Interviewer: The target is an MmcQ-like protein from Pseudomonadota.

Target sequence: MPQTPHQRAEAELTKHCLTFPETSAGPGWQTTRGLYVRQKMFCVFGAKGEPLNELTVIMKLPISAEMAAELPFVREARGWFKQHNWVTAHFGSSDDVLAEIETLKGWLKQSYVAVAPKKLGRMLP

Starting minibinder: QRKFDYRMLKDMSPETLGAVLFMIVEAEGFKTPEQVVEYLKKNGLVVTSKRMLKVIKKVIKNL

Predicted starting complex, target first:
């Protein structure tokens, strides 16, 4: 079956993040997919029941959370997420997720640095 | 490999643990810490530490 643009974006983002020191891709809870630095999650792809032509990306943005919240594909943060600058981006079936790949790569680098041990984060260019 | 190992939660920082628990709570519609504890037990993680229970309670309190 051909990949959707959303599946391609997830694959590209995963490939990019796997260049980060000690990063791995693995299952998340239920049907979600996680990116981990050692055993610490810094990205979740997907959501319960999410179709293949949609993509949710959850990441920790201590620097960008406030600005990101102004974008149309970023959900309003609540509870724990609001308190700790966890940001949910959601790309529906009509959204051009491939156009946002460079933004998402930058955000995922920020999330990695925020979650990883300090020494590993300093190894990124 | 294909299944999330809920026992990984024991090794997460309180902040990351809280983020995962918040995602689960929102997806499942949980309202009480007891519901979260039962969910984790059903999925192979018996909550025995005061630290984990404290994070569970904080996640629920901040809904």
């Amino acid at each position: 079956m051909p990949q959707t643009p959303h599946q391609r974006a997830e694959a590209e983002l995963t490939k990019h993040c796997l260049t980060f020191p000690e990063t791995s891709a693995g299952p998340g809870w239920q049907t979600t997919r996680g990116l981990y630095v050692r055993q610490k999650m810094f990205c979740v792809f997907g959501a319960k029941g999410e179709p293949l032509n949609e993509l949710t990306v959850i990441m920790k943005l201590p620097i960008s959370a406030e600005m990101a919240a102004e974008l149309p594909f970023v959900r309003e943060a609540r509870g724990w997420f609001k308190q700790h600058n966890w940001v949910t981006a959601h790309f529906g079936s009509s959204d051009d997720v491939l156009a946002e790949i460079e933004t998402l790569k930058g955000w995922l680098k920020q999330s990695y640095v925020a979650v990883a041990p300090k020494k590993l984060g300093r190894m990124l260019p | 490999q294909r299944k999330f190992d809920y026992r990984m939660l024991k090794d997460m920082s309180p902040e990351t643990l809280g983020a995962v628990l918040f995602m689960i709570v929102e997806a499942e519609g949980f309202k009480t810490p007891e519901q979260v504890v039962e969910y984790l037990k059903k999925n192979g993680l018996v909550v025995t530490s005061k630290r984990m229970l404290k994070v569970i309670k904080k996640v629920i309190k901040n809904l």

Designer: All structures and binding outcomes here are predictions, with no measured affinities behind them.

Interviewer: What happens with R to E at position 2 of the binder?

Designer: R2 sits in a loop and only grazes the target's P27. Predicted affinity is essentially unchanged, so the starting design remains the baseline for comparison. E2 grazes the same proline, probably too peripherally for its charge to matter.

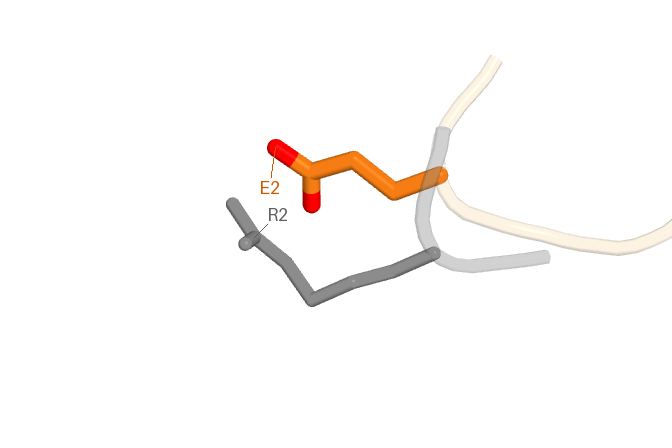
R to E at position 2, with the old side chain gray and the new orange; target residues, blue in other close-ups, are too distant to draw. The close-ups each come from a single predicted structure, whose polar contacts are dashed; the text goes by what most predictions agree on, which may be fewer bonds.

Interviewer: And E to D at position 15?

Designer: E15, in helix 2, forms a salt bridge with the target's K60, a hydrogen bond with H84 and a backbone hydrogen bond with W80. Predicted affinity increases, and this variant becomes the baseline. D15 keeps those bonds and adds a hydrogen bond to the target's W86, though it no longer rests against H84. Being one carbon shorter, aspartate seems to place its carboxylate better among these partners.

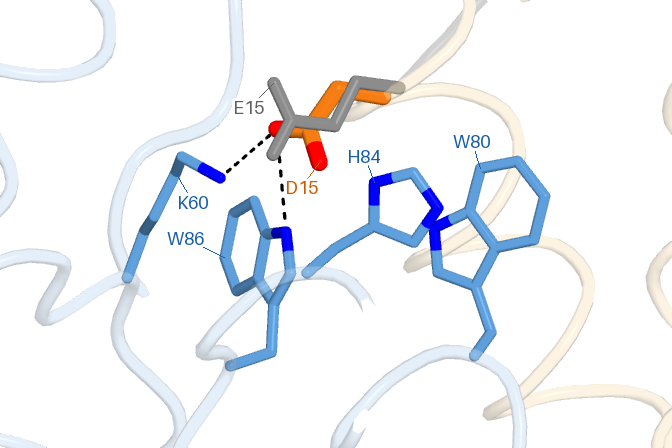
E to D at position 15, with target K60, W80, H84 and W86.

Interviewer: What about K to I at position 58?

Designer: K58, in helix 4, lies against the target's W80. The variant scores below the baseline, so lysine stays. I58 still touches W80, so the contacts don't explain the drop. Possibly lysine's long, flexible chain and positive charge suit the aromatic ring better.

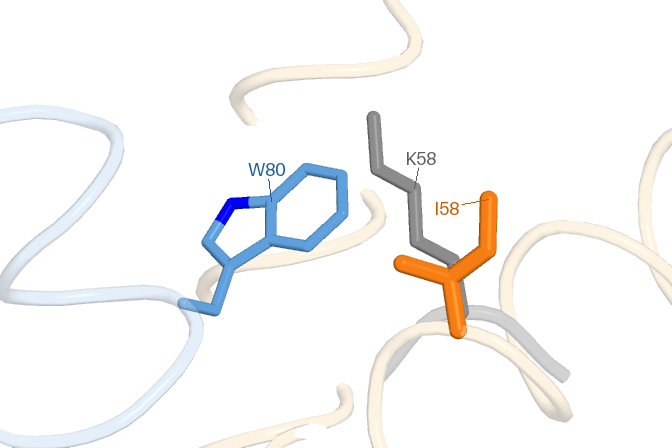
K to I at position 58, beside target W80.

Interviewer: How does I to V at position 24 fare?

Designer: I24, in helix 2, rests on the target's W29. The variant scores about level with the baseline, which keeps isoleucine. Valine also reaches W29, suggesting that the extra carbon is dispensable.

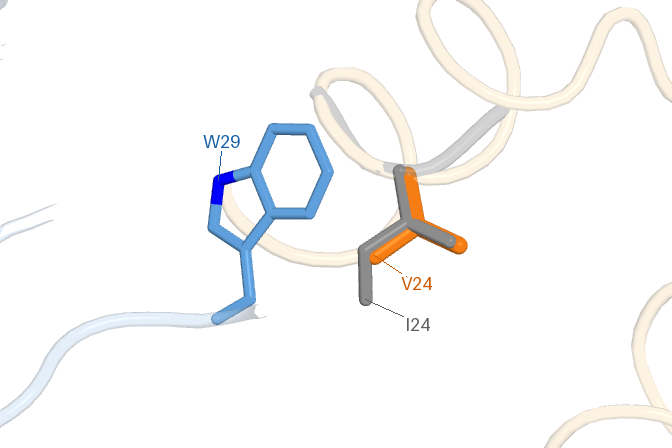
I to V at position 24, beside target W29.

Interviewer: What does R to E at position 2 do with the binder's D15 in place?

Designer: In this baseline, R2 lies against the target's P27. Predicted affinity again holds steady, and R2 stays. Glutamate makes the same contact, which appears indifferent to charge.

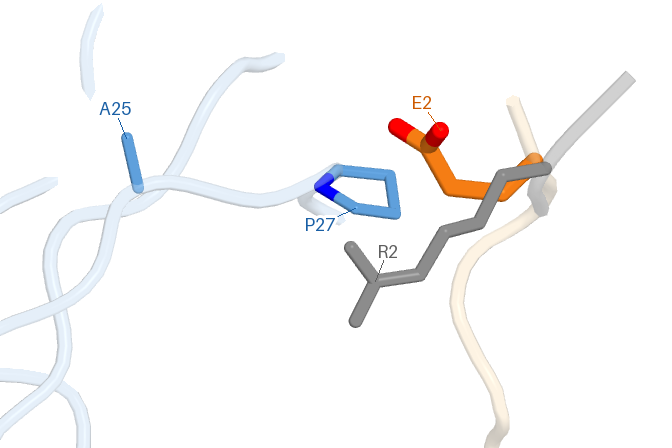
R to E at position 2, with target A25 and P27.

Interviewer: And N to Q at position 62?

Designer: N62, in helix 4, hydrogen-bonds to the target's Q83. The calculation has no real preference, so N62 remains. The longer glutamine keeps that bond and also leans on the target's G79 and Q83, but this extra contact apparently adds little.

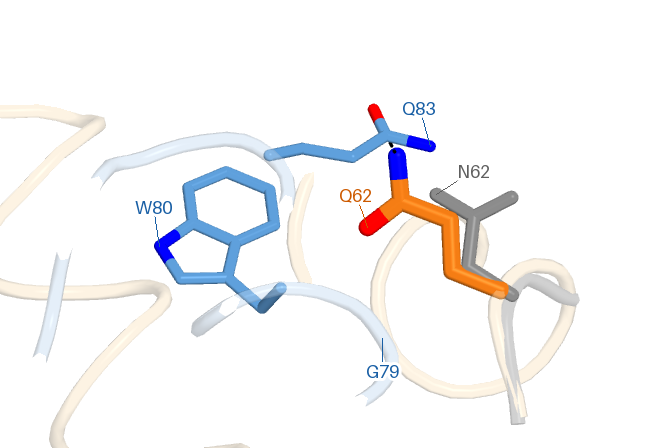
N to Q at position 62, with target G79, W80 and Q83.

Interviewer: What comes of D to H at position 15?

Designer: D15 bonds with the target's K60, W80, H84 and W86. Predicted affinity decreases sharply, and aspartate stays. Histidine retains the bonds to W80 and H84 but loses the K60 salt bridge and the W86 hydrogen bond. The binder's F4 and M8 also lose contact with the target's P27 and Q39, respectively. A bulky, mostly neutral ring is probably a poor substitute for a compact negative charge.

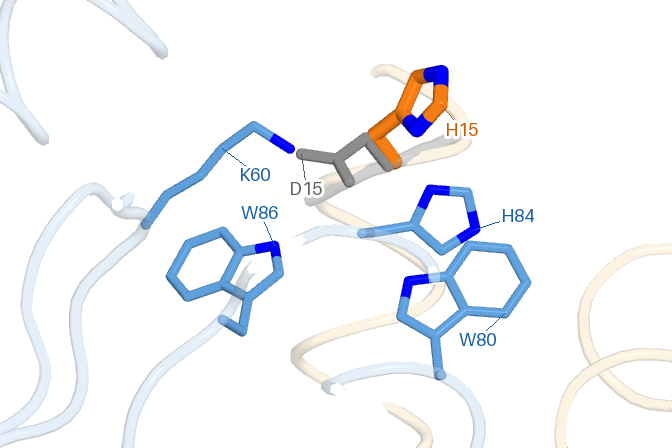
D to H at position 15, with target K60, W80, H84 and W86.

Interviewer: How about T to L at position 16?

Designer: T16, in helix 2, touches the target's M41. Predicted affinity is about the same, so threonine is kept. Leucine reaches the target's K40 and W86 as well, and the binder's Y6 and V20 gain contact with the target's W29. However, V20 leaves M41, and the binder's D15 fits less closely against the target's K60. The gains and losses may cancel.

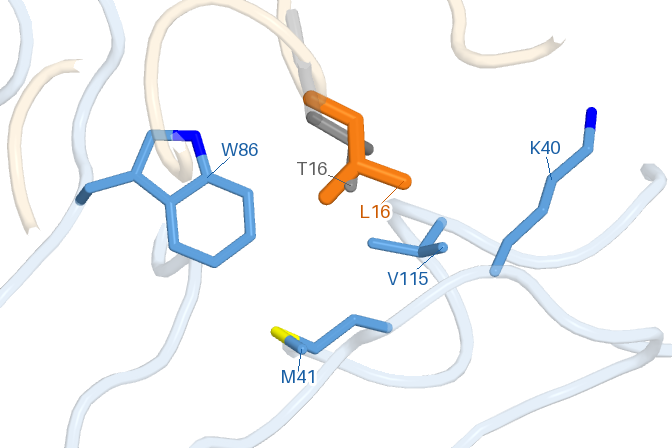
T to L at position 16, with target K40, M41, W86 and V115.

Interviewer: And A to E at position 19?

Designer: A19, in helix 2, sits against the target's W86. This variant is expected to be a much weaker binder, so alanine stays. E19 does form a salt bridge with the target's K60 and a hydrogen bond with W86. But the binder's D15 loses its close fit against K60, and its M8 loses the target's Y36 and Q39. A second, larger acid probably crowds a site that D15 already serves, costing more than its new bonds provide.

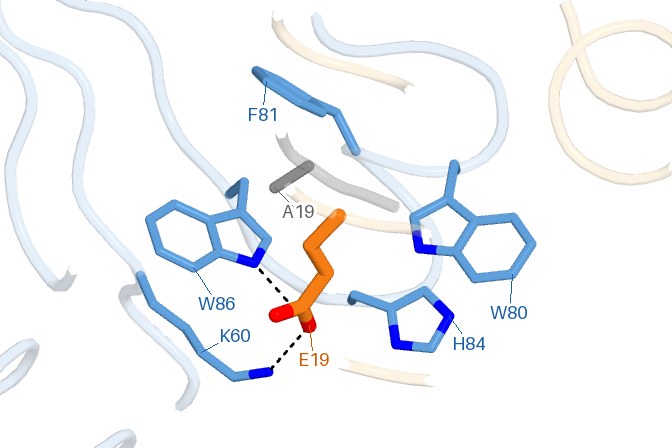
A to E at position 19, with target K60, W80, F81, H84 and W86.

Interviewer: What happens with S to D at position 13?

Designer: S13 is a loop residue with no consistent target contact. The variant scores on a par with the baseline and is not carried forward. D13 just brushes the target's K40, probably too loosely to help, while the binder's M8 loses the target's Q39.

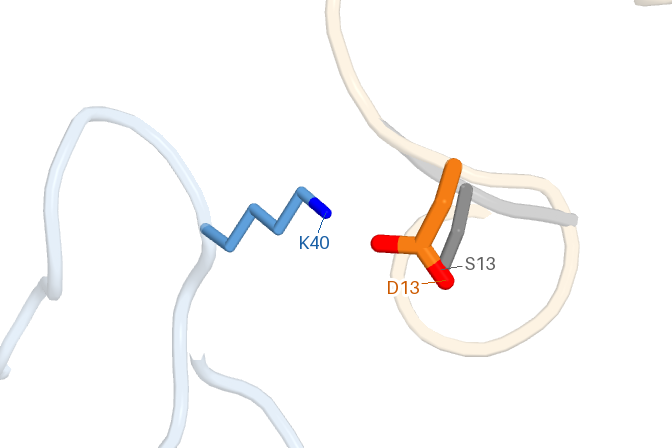
S to D at position 13, near target K40.

Interviewer: And P to D at position 14?

Designer: P14 begins helix 2 and only skims the target's W80. The mutation is favored by the calculation, so the baseline now carries both D14 and D15. D14 also only skims W80, while farther along, the binder's A27 gains contact with the target's K48. The local contacts don't explain the gain. One possibility is that a negative charge stabilizes the helix's amino end, where backbone NH groups lack partners.

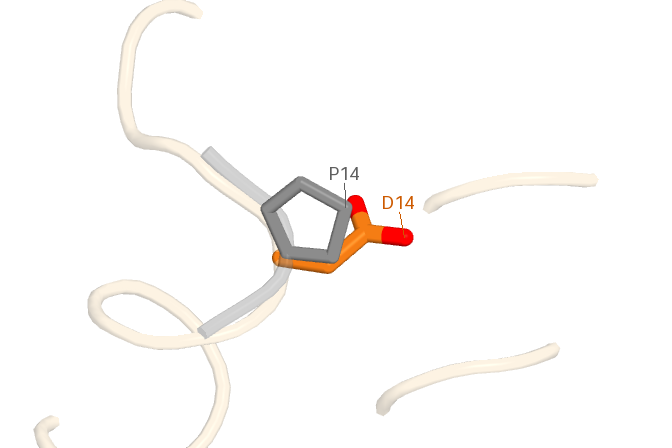
P to D at position 14, with no target residue close enough to draw.

Interviewer: How does D to K at position 15 fare?

Designer: D15 pairs with the target's K60 and hydrogen-bonds to W80, H84 and W86. The variant scores far below the baseline, so D15 remains. Lysine keeps the backbone bond to W80 and touches H84, but the salt bridge and the other hydrogen bonds disappear. The binder's A27 and V55 lose target contacts too. A positive charge near K60 likely turns attraction into repulsion.

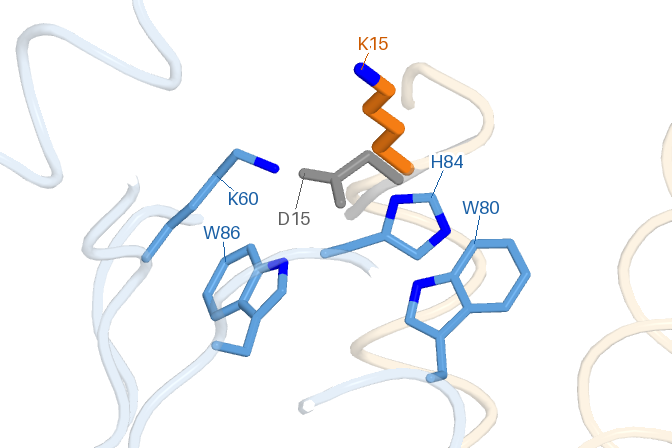
D to K at position 15, with target K60, W80, H84 and W86.

Interviewer: What about A to S at position 27?

Designer: A27, in helix 2, touches the target's W29 and K48. Predicted affinity hardly moves, and alanine is retained. Serine keeps W29 and lets go of K48, suggesting that another small residue fits and that this K48 contact matters little.

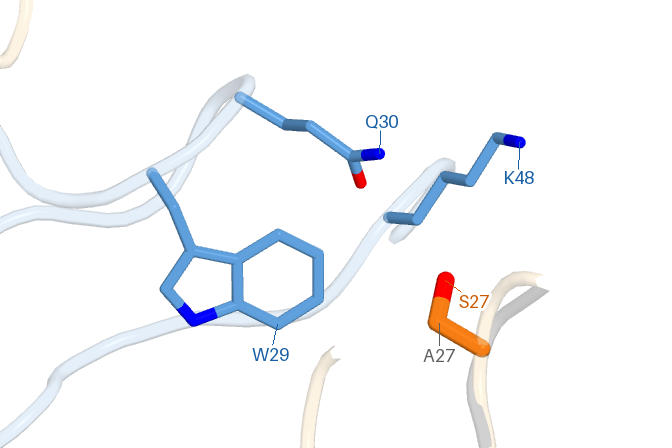
A to S at position 27, with target W29, Q30 and K48.

Interviewer: And Y to Q at position 6?

Designer: Y6, in helix 1, lies against the target's W29. The mutation is strongly disfavored by the calculation, so tyrosine stays. Q6 finds no lasting target contact. The binder's F4 also loses the target's P27, and the binder's A27 loses both W29 and K48. The aromatic ring probably helps seat this whole side of the binder around W29.

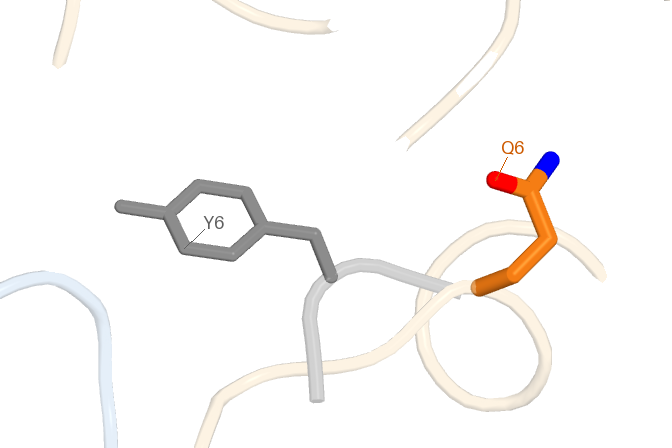
Y to Q at position 6, with the old binder laid onto the new pose and no target residue close enough to draw.

Interviewer: What does I to Y at position 24 do?

Designer: I24 contacts the target's W29. There is a large decrease in predicted affinity, and isoleucine is kept. Tyrosine still touches W29, but the binder's F4 shifts from W29 to the target's Y36, and the binder's A27 loses the target's K48. Since valine is tolerated here, the likely problem is bulk, with the larger ring displacing F4.

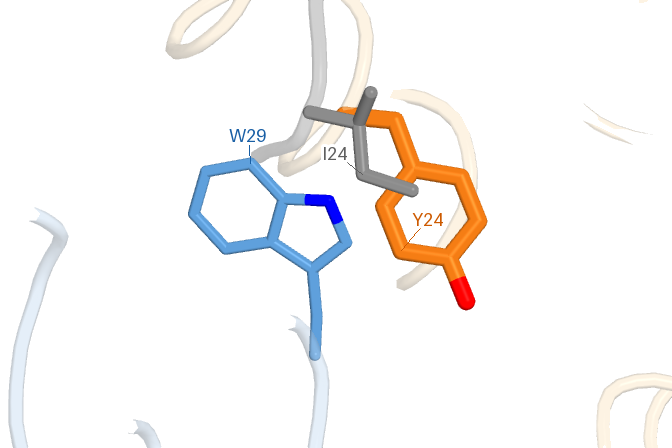
I to Y at position 24, beside target W29.

Interviewer: How about F to N at position 4?

Designer: F4, in the opening loop, lies across the target's P27, G28 and W29. The variant is expected to be a far weaker binder, so F4 stays. Asparagine manages only a glancing contact with P27, and the binder's A27 loses the target's K48. A small polar side chain presumably cannot cover this strand as a flat, hydrophobic ring does.

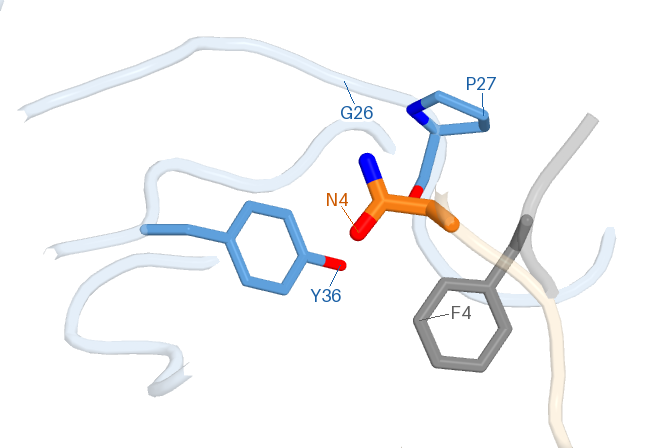
F to N at position 4, with target G26, P27 and Y36 and the old binder laid onto the new pose.

Interviewer: And E to N at position 28?

Designer: E28, in helix 2, hydrogen-bonds to the target's Q30 and forms a salt bridge with K48. The variant scores about even with the baseline, which keeps E28. Asparagine only brushes those partners. Elsewhere, the binder's D11 gains a backbone hydrogen bond to the target's K40, while the binder's F22 loses the target's G79. Either the new bond compensates, or E28's bonds contribute little.

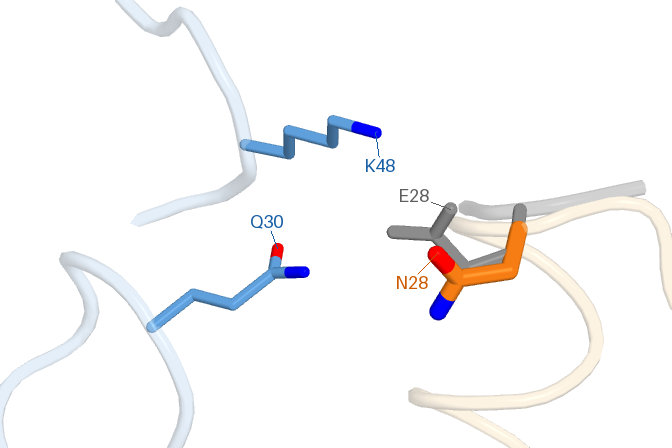
E to N at position 28, with target Q30 and K48.

Interviewer: Which design is best overall?

Designer: The one with E to D at position 15 and P to D at position 14, which scores far above the start.

Its sequence: QRKFDYRMLKDMSDDTLGAVLFMIVEAEGFKTPEQVVEYLKKNGLVVTSKRMLKVIKKVIKNL

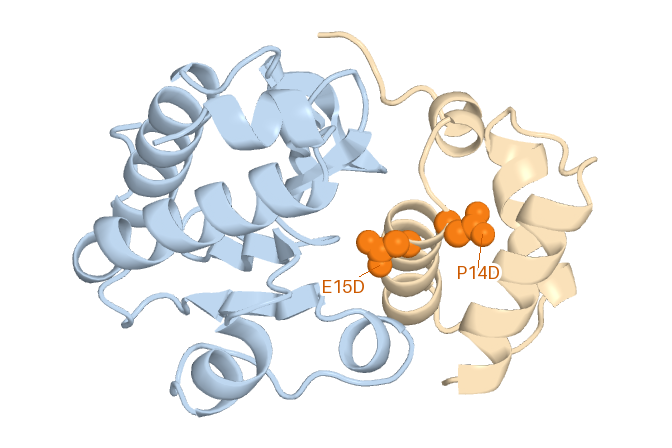
The final complex, with the target pale blue, the binder pale orange and the changed side chains, D14 and D15, as orange spheres.

Interviewer: What does this target want from a binder?

Designer: The predictions favor a short acid at binder position 15, facing the target's K60, H84 and W86, with small alanine nearby at 19 and aspartate over proline at 14. Around the target's W29, they favor aromatic rings at binder positions 4 and 6 and a modest branched side chain at 24. Against the target's W80, lysine is preferred to isoleucine at 58. The binder's F22 and M23 also make broad modelled contacts, both reaching the target's F81, though no variant tests them.

The calculation argues against histidine or lysine at 15, glutamate at 19, a bulky ring at 24, and polar amides at 4 or 6. The substitutions tried at 2, 13, 16, 27, 28 and 62 leave predicted affinity about the same, even where they add contacts.